# Fitting a nanobody to cgi121

This site on cgi121, a subunit of the EKC/KEOPS complex from Schizosaccharomyces pombe, mixes oily side chains with polar and charged ones. A binder has to cover nonpolar surface while compensating any polar group that it cuts off from water.

Target sequence: MILPLFPETQVHVFVYENVSNCAAIHEQLISQNPIYDYAFLDAATILYKKQVYSAIIRALEDRRDEQMKTKTIHSEVILSLSPKTEISSAFRQFSMTKKSKNIVVVKIDSKLTEEEEFERLDKLVEGNRVEFSDEELQKLIDFKVLKKNYKLDPSTLENPLASILSSIALRGYS

Starting nanobody: QVQLVESGGGLVQAGGSLRLSCAASGRTFSDYTMAWFRRAPGKEREFVAYITWSGDSTFYTDSVKGRFTISRDHAKNTVSLQMNSLRPEDTAVYYCAAESYDFGTPSEYDYWGQGTRVTVSA

Backbone model:
């Protein structure tokens, strides 16, 4: 997939449900194994495709403008999901953990087709791939977690997308 | 703004023990996952162990499991690595590192100490 604002940057997003090896994946991430150079997100924190795309765009804008706060573009995507600039909070709230059951996986700067990238990723993740769609994401979300992460109250729950996207776009001004 | 200072390195005979300490300064030390890495002469830096910010989860590389124990003391802002049953192949400079998040992508630890030297003689 190619984003209009970044036509030379190939991005792939995958969704897995019922993942049995998040602890093993997490071990590889902590050990800095380059084969695992993806952004691994907890699907319980992601309700919309636009939530992920907005974080990807923000991360790519910050890279272009030499304003990244993290050392990799994939970790910058995780930070960019957060309404706050604190790195530790963003990763605690949005990253896959050892206990995660469903994940969203982002690859930026891919040199592979979606099918080729999936083939590599499928060797690393023990779970069932599902479509990256709002329909599938809504089955995997934890609304309690979403409300906490974005400080949604009853007045914003009718249109949480606008509130969430505003939080991502306005990070650093709140 | 976390600064890390390692101590406790030295020379020890094989089969002996050492305890490394990493003192951290910073208001939110409890928000960091802490790790130990090591670099043997002529080799690349390798991961040894981590402990989460809460202290409830630890992980060790296979070569040190059962011999090394990582622990943290929130009141003193320190992380320790108890190294037992030391072997000559454990000879390395040991680095304390702090990551400002609990888990995540392949990422770089944000803060590094200068290292403490451990030499294990046969």

All structures and outcomes here are computed predictions, and none comes from an experiment. Numbering is sequential along each chain, with no antibody scheme. Replacements are always in the binder, and target residues are marked as such. A script makes each variant from the running best, initially the starting nanobody, which has no reliably predicted position on the target.

## The CDR2 loop

Q: What does p.Tyr50Ala/p.Asp56Gly do in CDR2?

A: The modelled interface stays just as poor, and the starting design remains the running best. An aromatic ring and a negative charge are removed, but neither design is placed reliably enough to assign contacts.

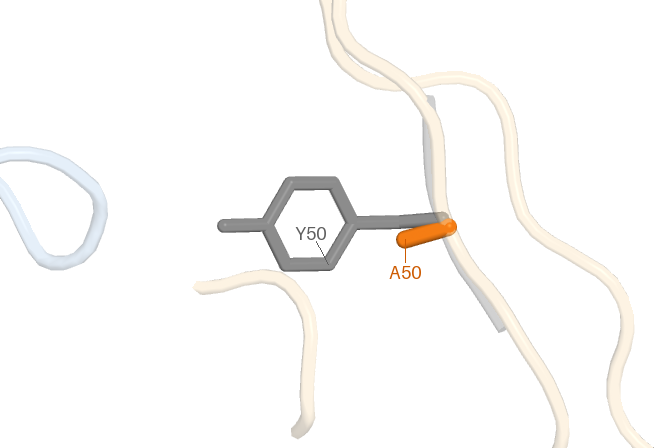
The p.Tyr50Ala site, with the old binder overlaid on the new pose, shows the old side chain in gray and the new in orange, while target residues, blue in close-ups, are too distant to appear. Each close-up shows one of several predicted models, with close polar atoms joined by dashes; some don't hold up in repeat predictions, and the text doesn't count them.

Q: How does p.Trp53Leu/p.Ser57Glu fare in the same loop?

A: It leaves the modelled interface equally poor and is dropped. A smaller hydrophobic side chain and an added acid still give no dependable pose.

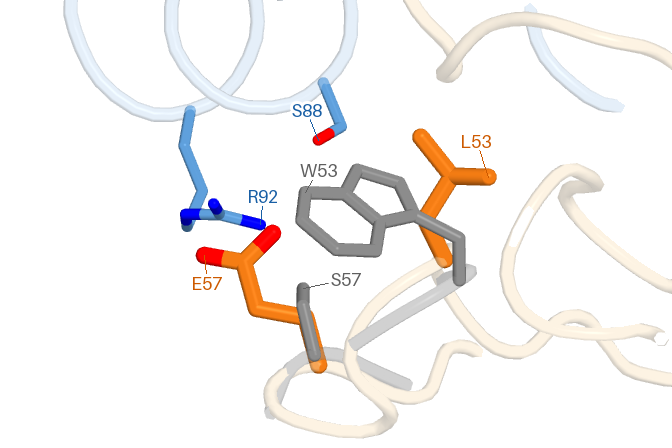
An overlay shows p.Trp53Leu/p.Ser57Glu with target Ser88 and Arg92.

Q: What comes of p.Tyr50Ala/p.Phe59Trp?

A: Again the modelled interface is no better, so the running best stands. Shrinking one CDR2 aromatic while enlarging another leaves the binder's placement unresolved.

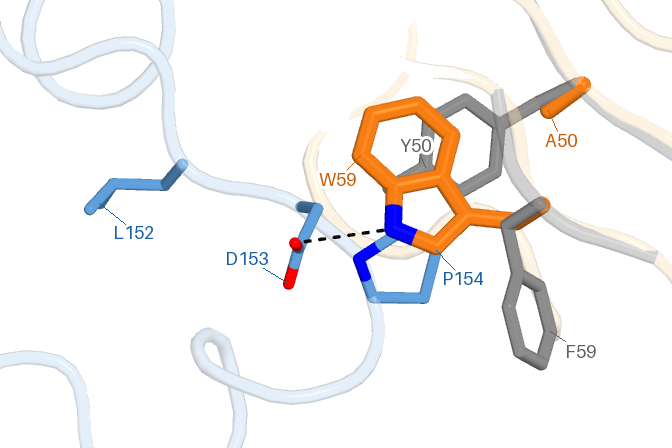
The overlaid binders show p.Tyr50Ala/p.Phe59Trp with target Leu152, Asp153 and Pro154.

## CDR3 and its neighbouring loops

Q: What happens with p.Tyr50Ala/p.Ser107Leu, which spans CDR2 and CDR3?

A: The modelled interface remains as poor as before, yet this variant becomes the running best. Leucine puts a hydrophobic group in place of a small hydroxyl-bearing one, but there are no trustworthy contacts to interpret. Ala50 and Leu107 carry forward without a demonstrated benefit.

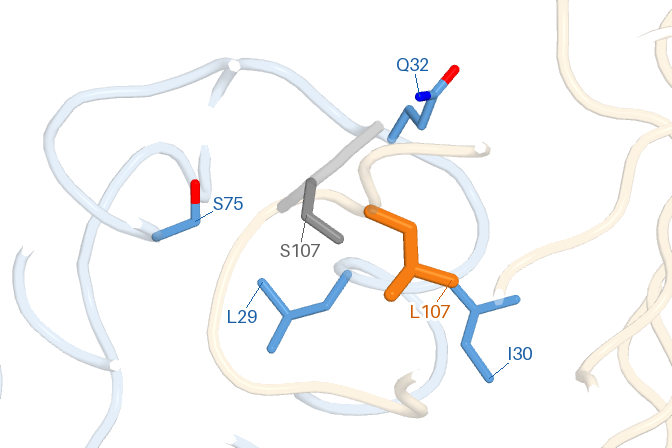
Replacement p.Ser107Leu appears with target Leu29, Ile30, Gln32 and Ser75.

Q: What follows from p.Glu99Ala/p.Phe103Trp/p.Leu107Thr, all in CDR3?

A: The modelled interface improves greatly, and all three replacements are kept. A credible pose emerges, in which binder Trp103 hydrogen-bonds to target His26 and lies against target His26, Met96, Thr97 and Lys98. Its indole offers a broad face and an NH donor that phenylalanine lacks.

Binder Thr107 hydrogen-bonds to the backbone of target Leu29 through both its main chain and its hydroxyl, and its backbone also bonds to target Gln32. Binder Ala99 has no stable contact, though losing the acid may help the loop settle. No single replacement can take the credit.

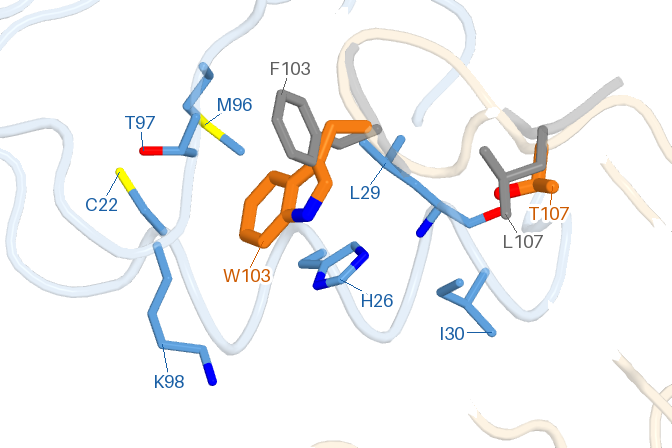
Replacements p.Phe103Trp/p.Leu107Thr appear among target His26, Leu29, Ile30, Met96, Thr97 and Lys98.

Q: How does the design respond to p.Phe59Gln/p.Tyr101Val/p.Trp103Asp/p.Glu108Gln/p.Asp110Gln?

A: The quality of the modelled interface is about unchanged, and the variant is not kept. The pose, however, is different. In the running best, binder Phe59 covers target His26, Glu27 and Ile30, and binder Tyr101 meets target Ile87 and Phe91. Binder Glu108 hydrogen-bonds to target Lys71, Thr72 and Ser75, while binder Asp110 forms a salt bridge with that lysine.

In the variant, binder Gln59 meets target Leu5, Phe6 and Arg64, and binder Val101 and Gln108 touch target Pro4 and Met1, respectively. Binder Asp103 pairs with target Lys50, and binder Gln110 has no lasting partner. The tie therefore says little about what the original site tolerates.

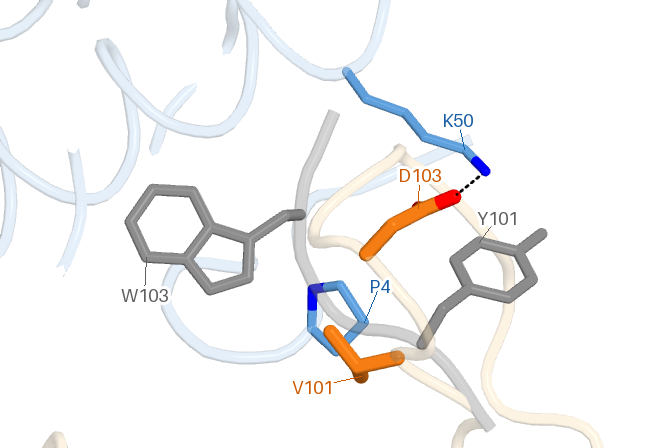
An overlay shows p.Tyr101Val/p.Trp103Asp with target Pro4 and Lys50.

Q: What is the effect of p.Ala99Glu/p.Trp103Phe/p.Thr107Gly?

A: The modelled interface deteriorates sharply, and the running best stays. The binder loses its reliable placement, including the indole contacts around target His26 and the bonds to target Leu29 and Gln32. Glycine can still make backbone bonds, but its flexibility may loosen the loop. The restored acid or the smaller ring could also contribute.

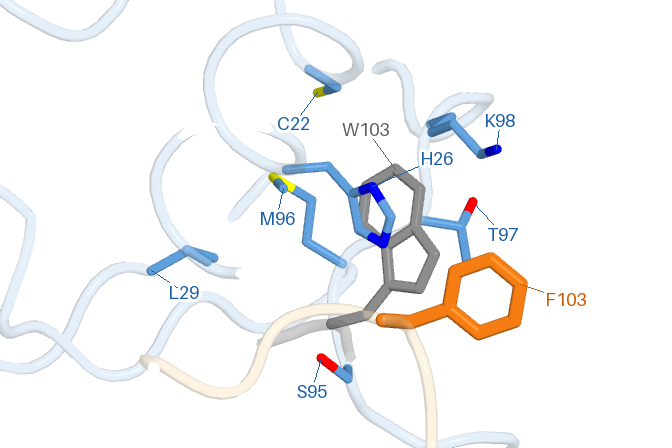
Replacement p.Trp103Phe is drawn with target Cys22, His26, Met96, Thr97 and Lys98.

Q: Where does p.Asp31Tyr/p.Ser57Trp/p.Tyr101Arg/p.Gly104Trp/p.Glu108Ala lead?

A: To a large deterioration of the modelled interface, with no dependable pose, so nothing is kept. Beforehand, binder Asp31 grazes target Arg92, binder Ser57 hydrogen-bonds to target Lys98, and binder Gly104 shares a backbone bond with target Phe40. Tryptophan may be too bulky for those close approaches. Binder Arg101 also brings charge to a position facing hydrophobic residues, and Ala108 lacks glutamate's hydrogen-bonding side chain. Any of these could be responsible.

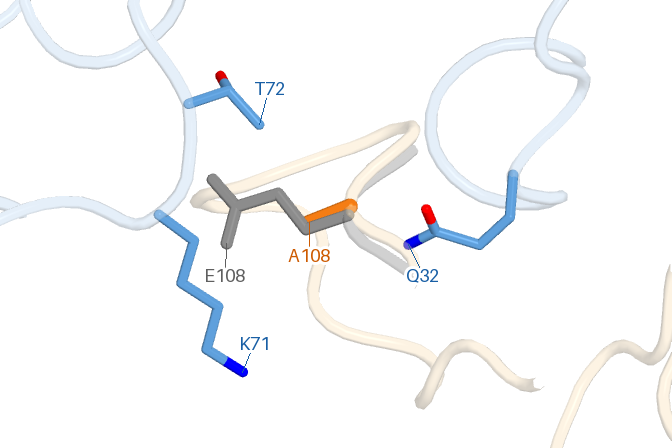
An overlay shows p.Glu108Ala with target Gln32, Lys71 and Thr72.

## The CDR1 and CDR2 rim and the middle of CDR3

Q: What about p.Ser30Glu/p.Asp31Glu/p.Gly55Asp/p.Trp103Phe/p.Glu108Gln?

A: The modelled interface improves, making this the running best. Binder Asp55 forms a salt bridge with target Lys98 where glycine had no steady contact, a plausible but unisolated source of the gain. In CDR1, neither Glu30 nor Glu31 holds a target contact. Binder Phe103 still rests on target His26 and Thr97, without the indole's hydrogen bond. Binder Gln108 retains most of glutamate's contacts, losing the bond to the backbone of target Thr72.

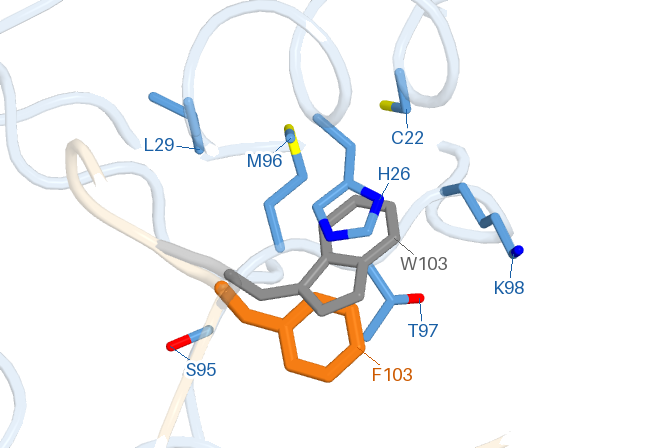
Target Cys22, His26, Ser95, Thr97 and Lys98 are shown around p.Trp103Phe.

Q: How does p.Arg27Phe/p.Glu31Asp/p.Ser54Glu turn out?

A: The modelled interface deteriorates greatly, and the variant is discarded. Binder position 27 engages nothing before or after. Previously free positions 31 and 54 now reach the target: the Asp31 backbone bonds to target Arg92, and Glu54 brushes target Thr97, Lys98 and Lys99.

The pose also shifts. Binder Phe47 leaves target Ser31, binder Tyr101 trades packing on target Ile87 for a bond to target Ser95, and binder Phe103 reaches target Phe91. Binder Asp102 bonds to target His26 by its side chain instead of its backbone. This rearrangement may cost more than it gains, but its cause is unclear.

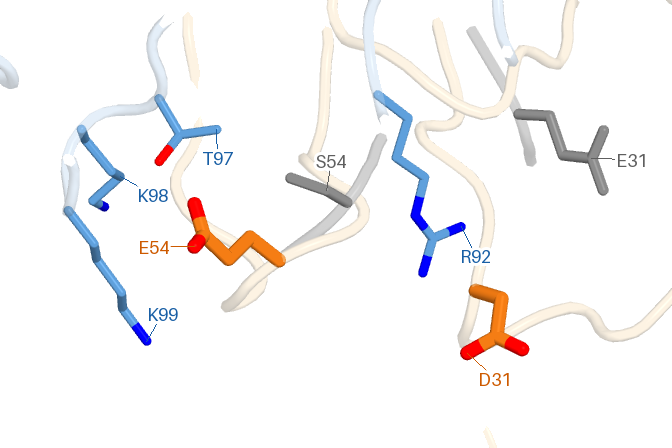
Replacements p.Glu31Asp/p.Ser54Glu appear with target Arg92, Thr97, Lys98 and Lys99.

Q: What does exchanging acids in p.Glu31Asp/p.Asp102Glu do?

A: Here the modelled interface deteriorates, and neither replacement is retained. Binder position 31 has no stable contact with either acid. Binder Asp102 makes a backbone bond to target His26 and sits against target Ile30, whereas Glu102 only skims both. The extra methylene probably disturbs a close fit, even though charge is conserved.

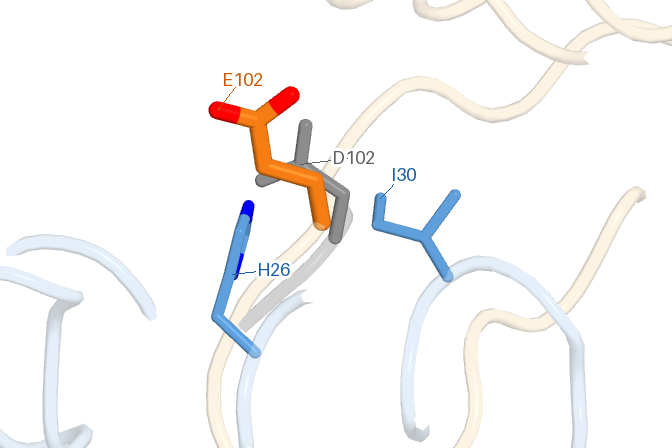
Replacement p.Asp102Glu is shown beside target His26 and Ile30.

## Along CDR3 and the adjoining edge of CDR2

Q: What does p.Gln108Val do on its own?

A: The modelled interface holds about level, and Gln108 stays in the running best. Valine gives up hydrogen bonds to target Lys71, Thr72 and Ser75 but still leans on the lysine. Elsewhere, binder Thr33 and Ala50 replace Phe47 and Asp102 against target Ile30, and binder Tyr101 reaches target Ser75. The lost bonds may bring little net benefit, since water can also satisfy polar groups, or the repacking may compensate.

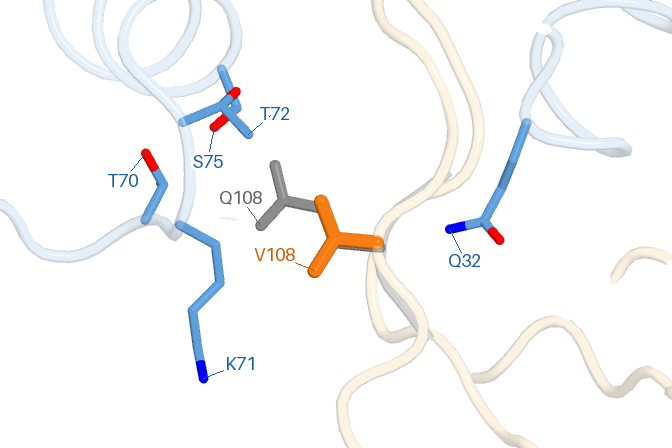
Replacement p.Gln108Val appears with target Lys71, Thr72 and Ser75.

Q: What results from adding acids with p.Ser54Glu/p.Ser57Asp/p.Gln108Glu?

A: There is little net change in the modelled interface, and the variant is set aside. Binder Asp57 turns serine's hydrogen bond with target Lys98 into a salt bridge, perhaps redundant because binder Asp55 already pairs with that lysine. Binder position 54 remains unengaged. Binder Glu108 keeps the contacts with target Lys71 and Ser75 but loses the bond to target Thr72. Packing around target Ile30 rearranges as in the preceding variant.

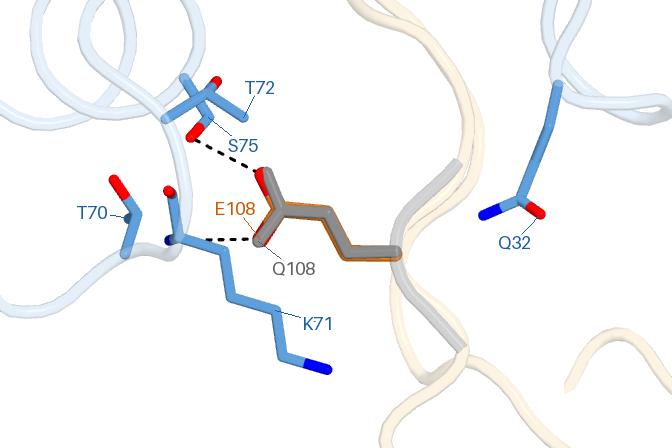
Target Gln32, Lys71, Thr72 and Ser75 are drawn around p.Gln108Glu.

Q: How does p.Ser54Glu/p.Tyr101Trp/p.Thr107Val compare?

A: It improves the modelled interface, and all three replacements carry forward. Binder Val107 loses threonine's hydroxyl bond, keeps the backbone bonds to target Leu29 and Gln32, and now nestles against target Leu29 and Ile30. A similarly branched but wholly nonpolar side chain plausibly suits these oily neighbours.

Binder Trp101 contacts target Phe91, where tyrosine also met target Ile87, and binder position 54 still has no steady partner. Binder Asp102 gains a hydrogen bond to target His26. The individual contributions cannot be separated.

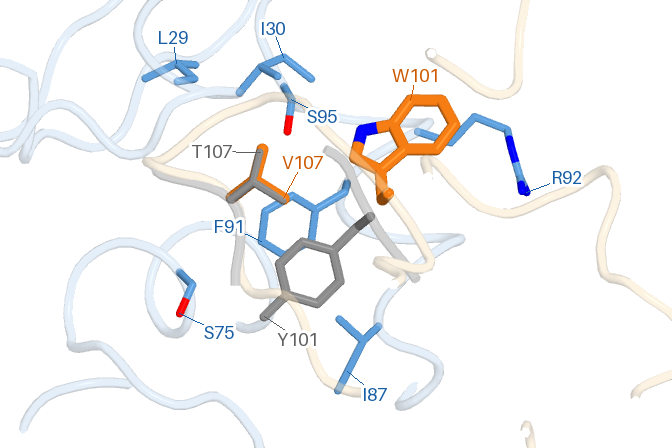
Replacements p.Tyr101Trp/p.Thr107Val appear with target Leu29, Ile30, Ile87 and Phe91.

Q: What happens at the end of CDR3 with p.Tyr109Leu/p.Asp110Gln?

A: The modelled interface deteriorates slightly, so the running best is retained. Binder Tyr109 hydrogen-bonds to the backbone of target Ile30 and lies against target Gln32, whereas Leu109 makes a backbone bond to target Lys71. Neutral Gln110 loses the binder's salt bridge to that lysine, and binder Val107 no longer packs against target Leu29. New salt bridges from binder Glu31 and Lys65 to target Arg92 and Glu27, respectively, may soften the loss.

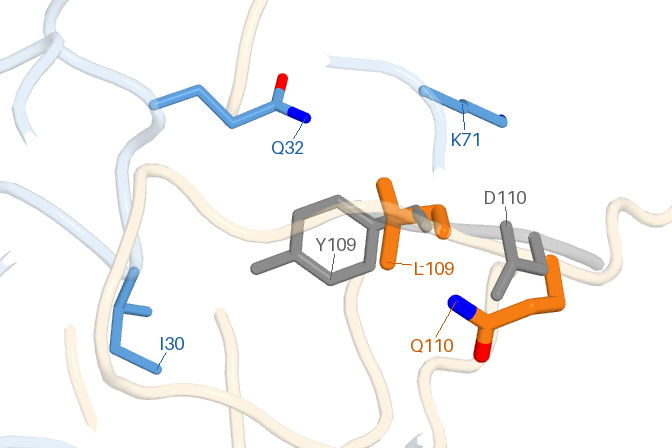
Replacements p.Tyr109Leu/p.Asp110Gln are drawn with target Ile30, Gln32 and Lys71.

Q: What does p.Phe103Trp/p.Gln108Glu bring?

A: With this pair the modelled interface improves, and both are kept. Binder Phe103 at this stage rests only on target Ser95, while Trp103 spreads across target Cys22, His26, Met96, Thr97 and Lys98. Binder Glu108 preserves the contacts with target Lys71 and Ser75 and adds a bond to the backbone of target Thr72. The broader ring is a likely contributor, though this variant does not isolate it.

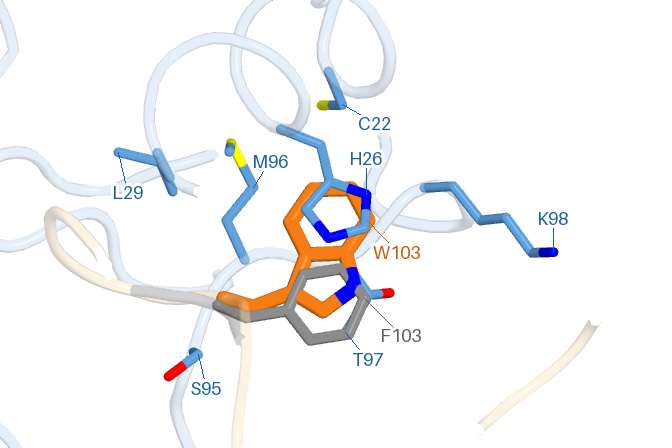
Replacement p.Phe103Trp appears among target Cys22, His26, Ser95, Met96, Thr97 and Lys98.

## The whole interface

This last variant is the overall best, with a confidently modelled interface that is greatly improved over the start. Its net replacements are p.Ser30Glu/p.Asp31Glu/p.Tyr50Ala/p.Ser54Glu/p.Gly55Asp/p.Glu99Ala/p.Tyr101Trp/p.Phe103Trp/p.Ser107Val.

Final nanobody: QVQLVESGGGLVQAGGSLRLSCAASGRTFEEYTMAWFRRAPGKEREFVAAITWEDDSTFYTDSVKGRFTISRDHAKNTVSLQMNSLRPEDTAVYYCAAASWDWGTPVEYDYWGQGTRVTVSA

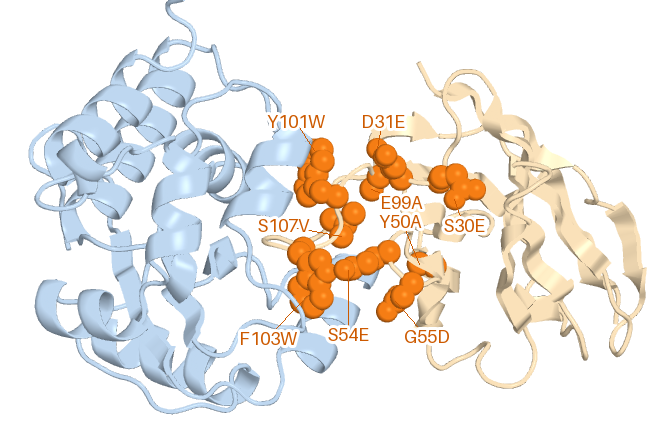
The whole final complex shows the target in pale blue and the binder in pale orange, with side chains that differ from the start as orange spheres.

The predictions favor an interface carried by CDR3. They prefer an aromatic at binder position 101 against target Ile87 and Phe91, and another at 103 beside target His26, where tryptophan covers more than phenylalanine. Binder Gly104 and Val107 supply backbone bonds to target Phe40 and Leu29, with valine adding nonpolar packing. Binder Asp102 and Tyr109 engage target Ile30, which binder Phe47 and Phe59 also cover.

At the edges, the models favor an acid at binder position 55 facing target Lys98. Binder position 108 is more permissive: glutamate hydrogen-bonds around target Lys71, but glutamine and valine are tolerated.

The predictions argue against lengthening binder Asp102 or replacing Tyr109 and Asp110 together, and further acids near target Lys98 show no clear benefit of their own. Bulk at binder position 104, glycine at 107 and glutamate at 99 also look best avoided, although each is judged only alongside other replacements.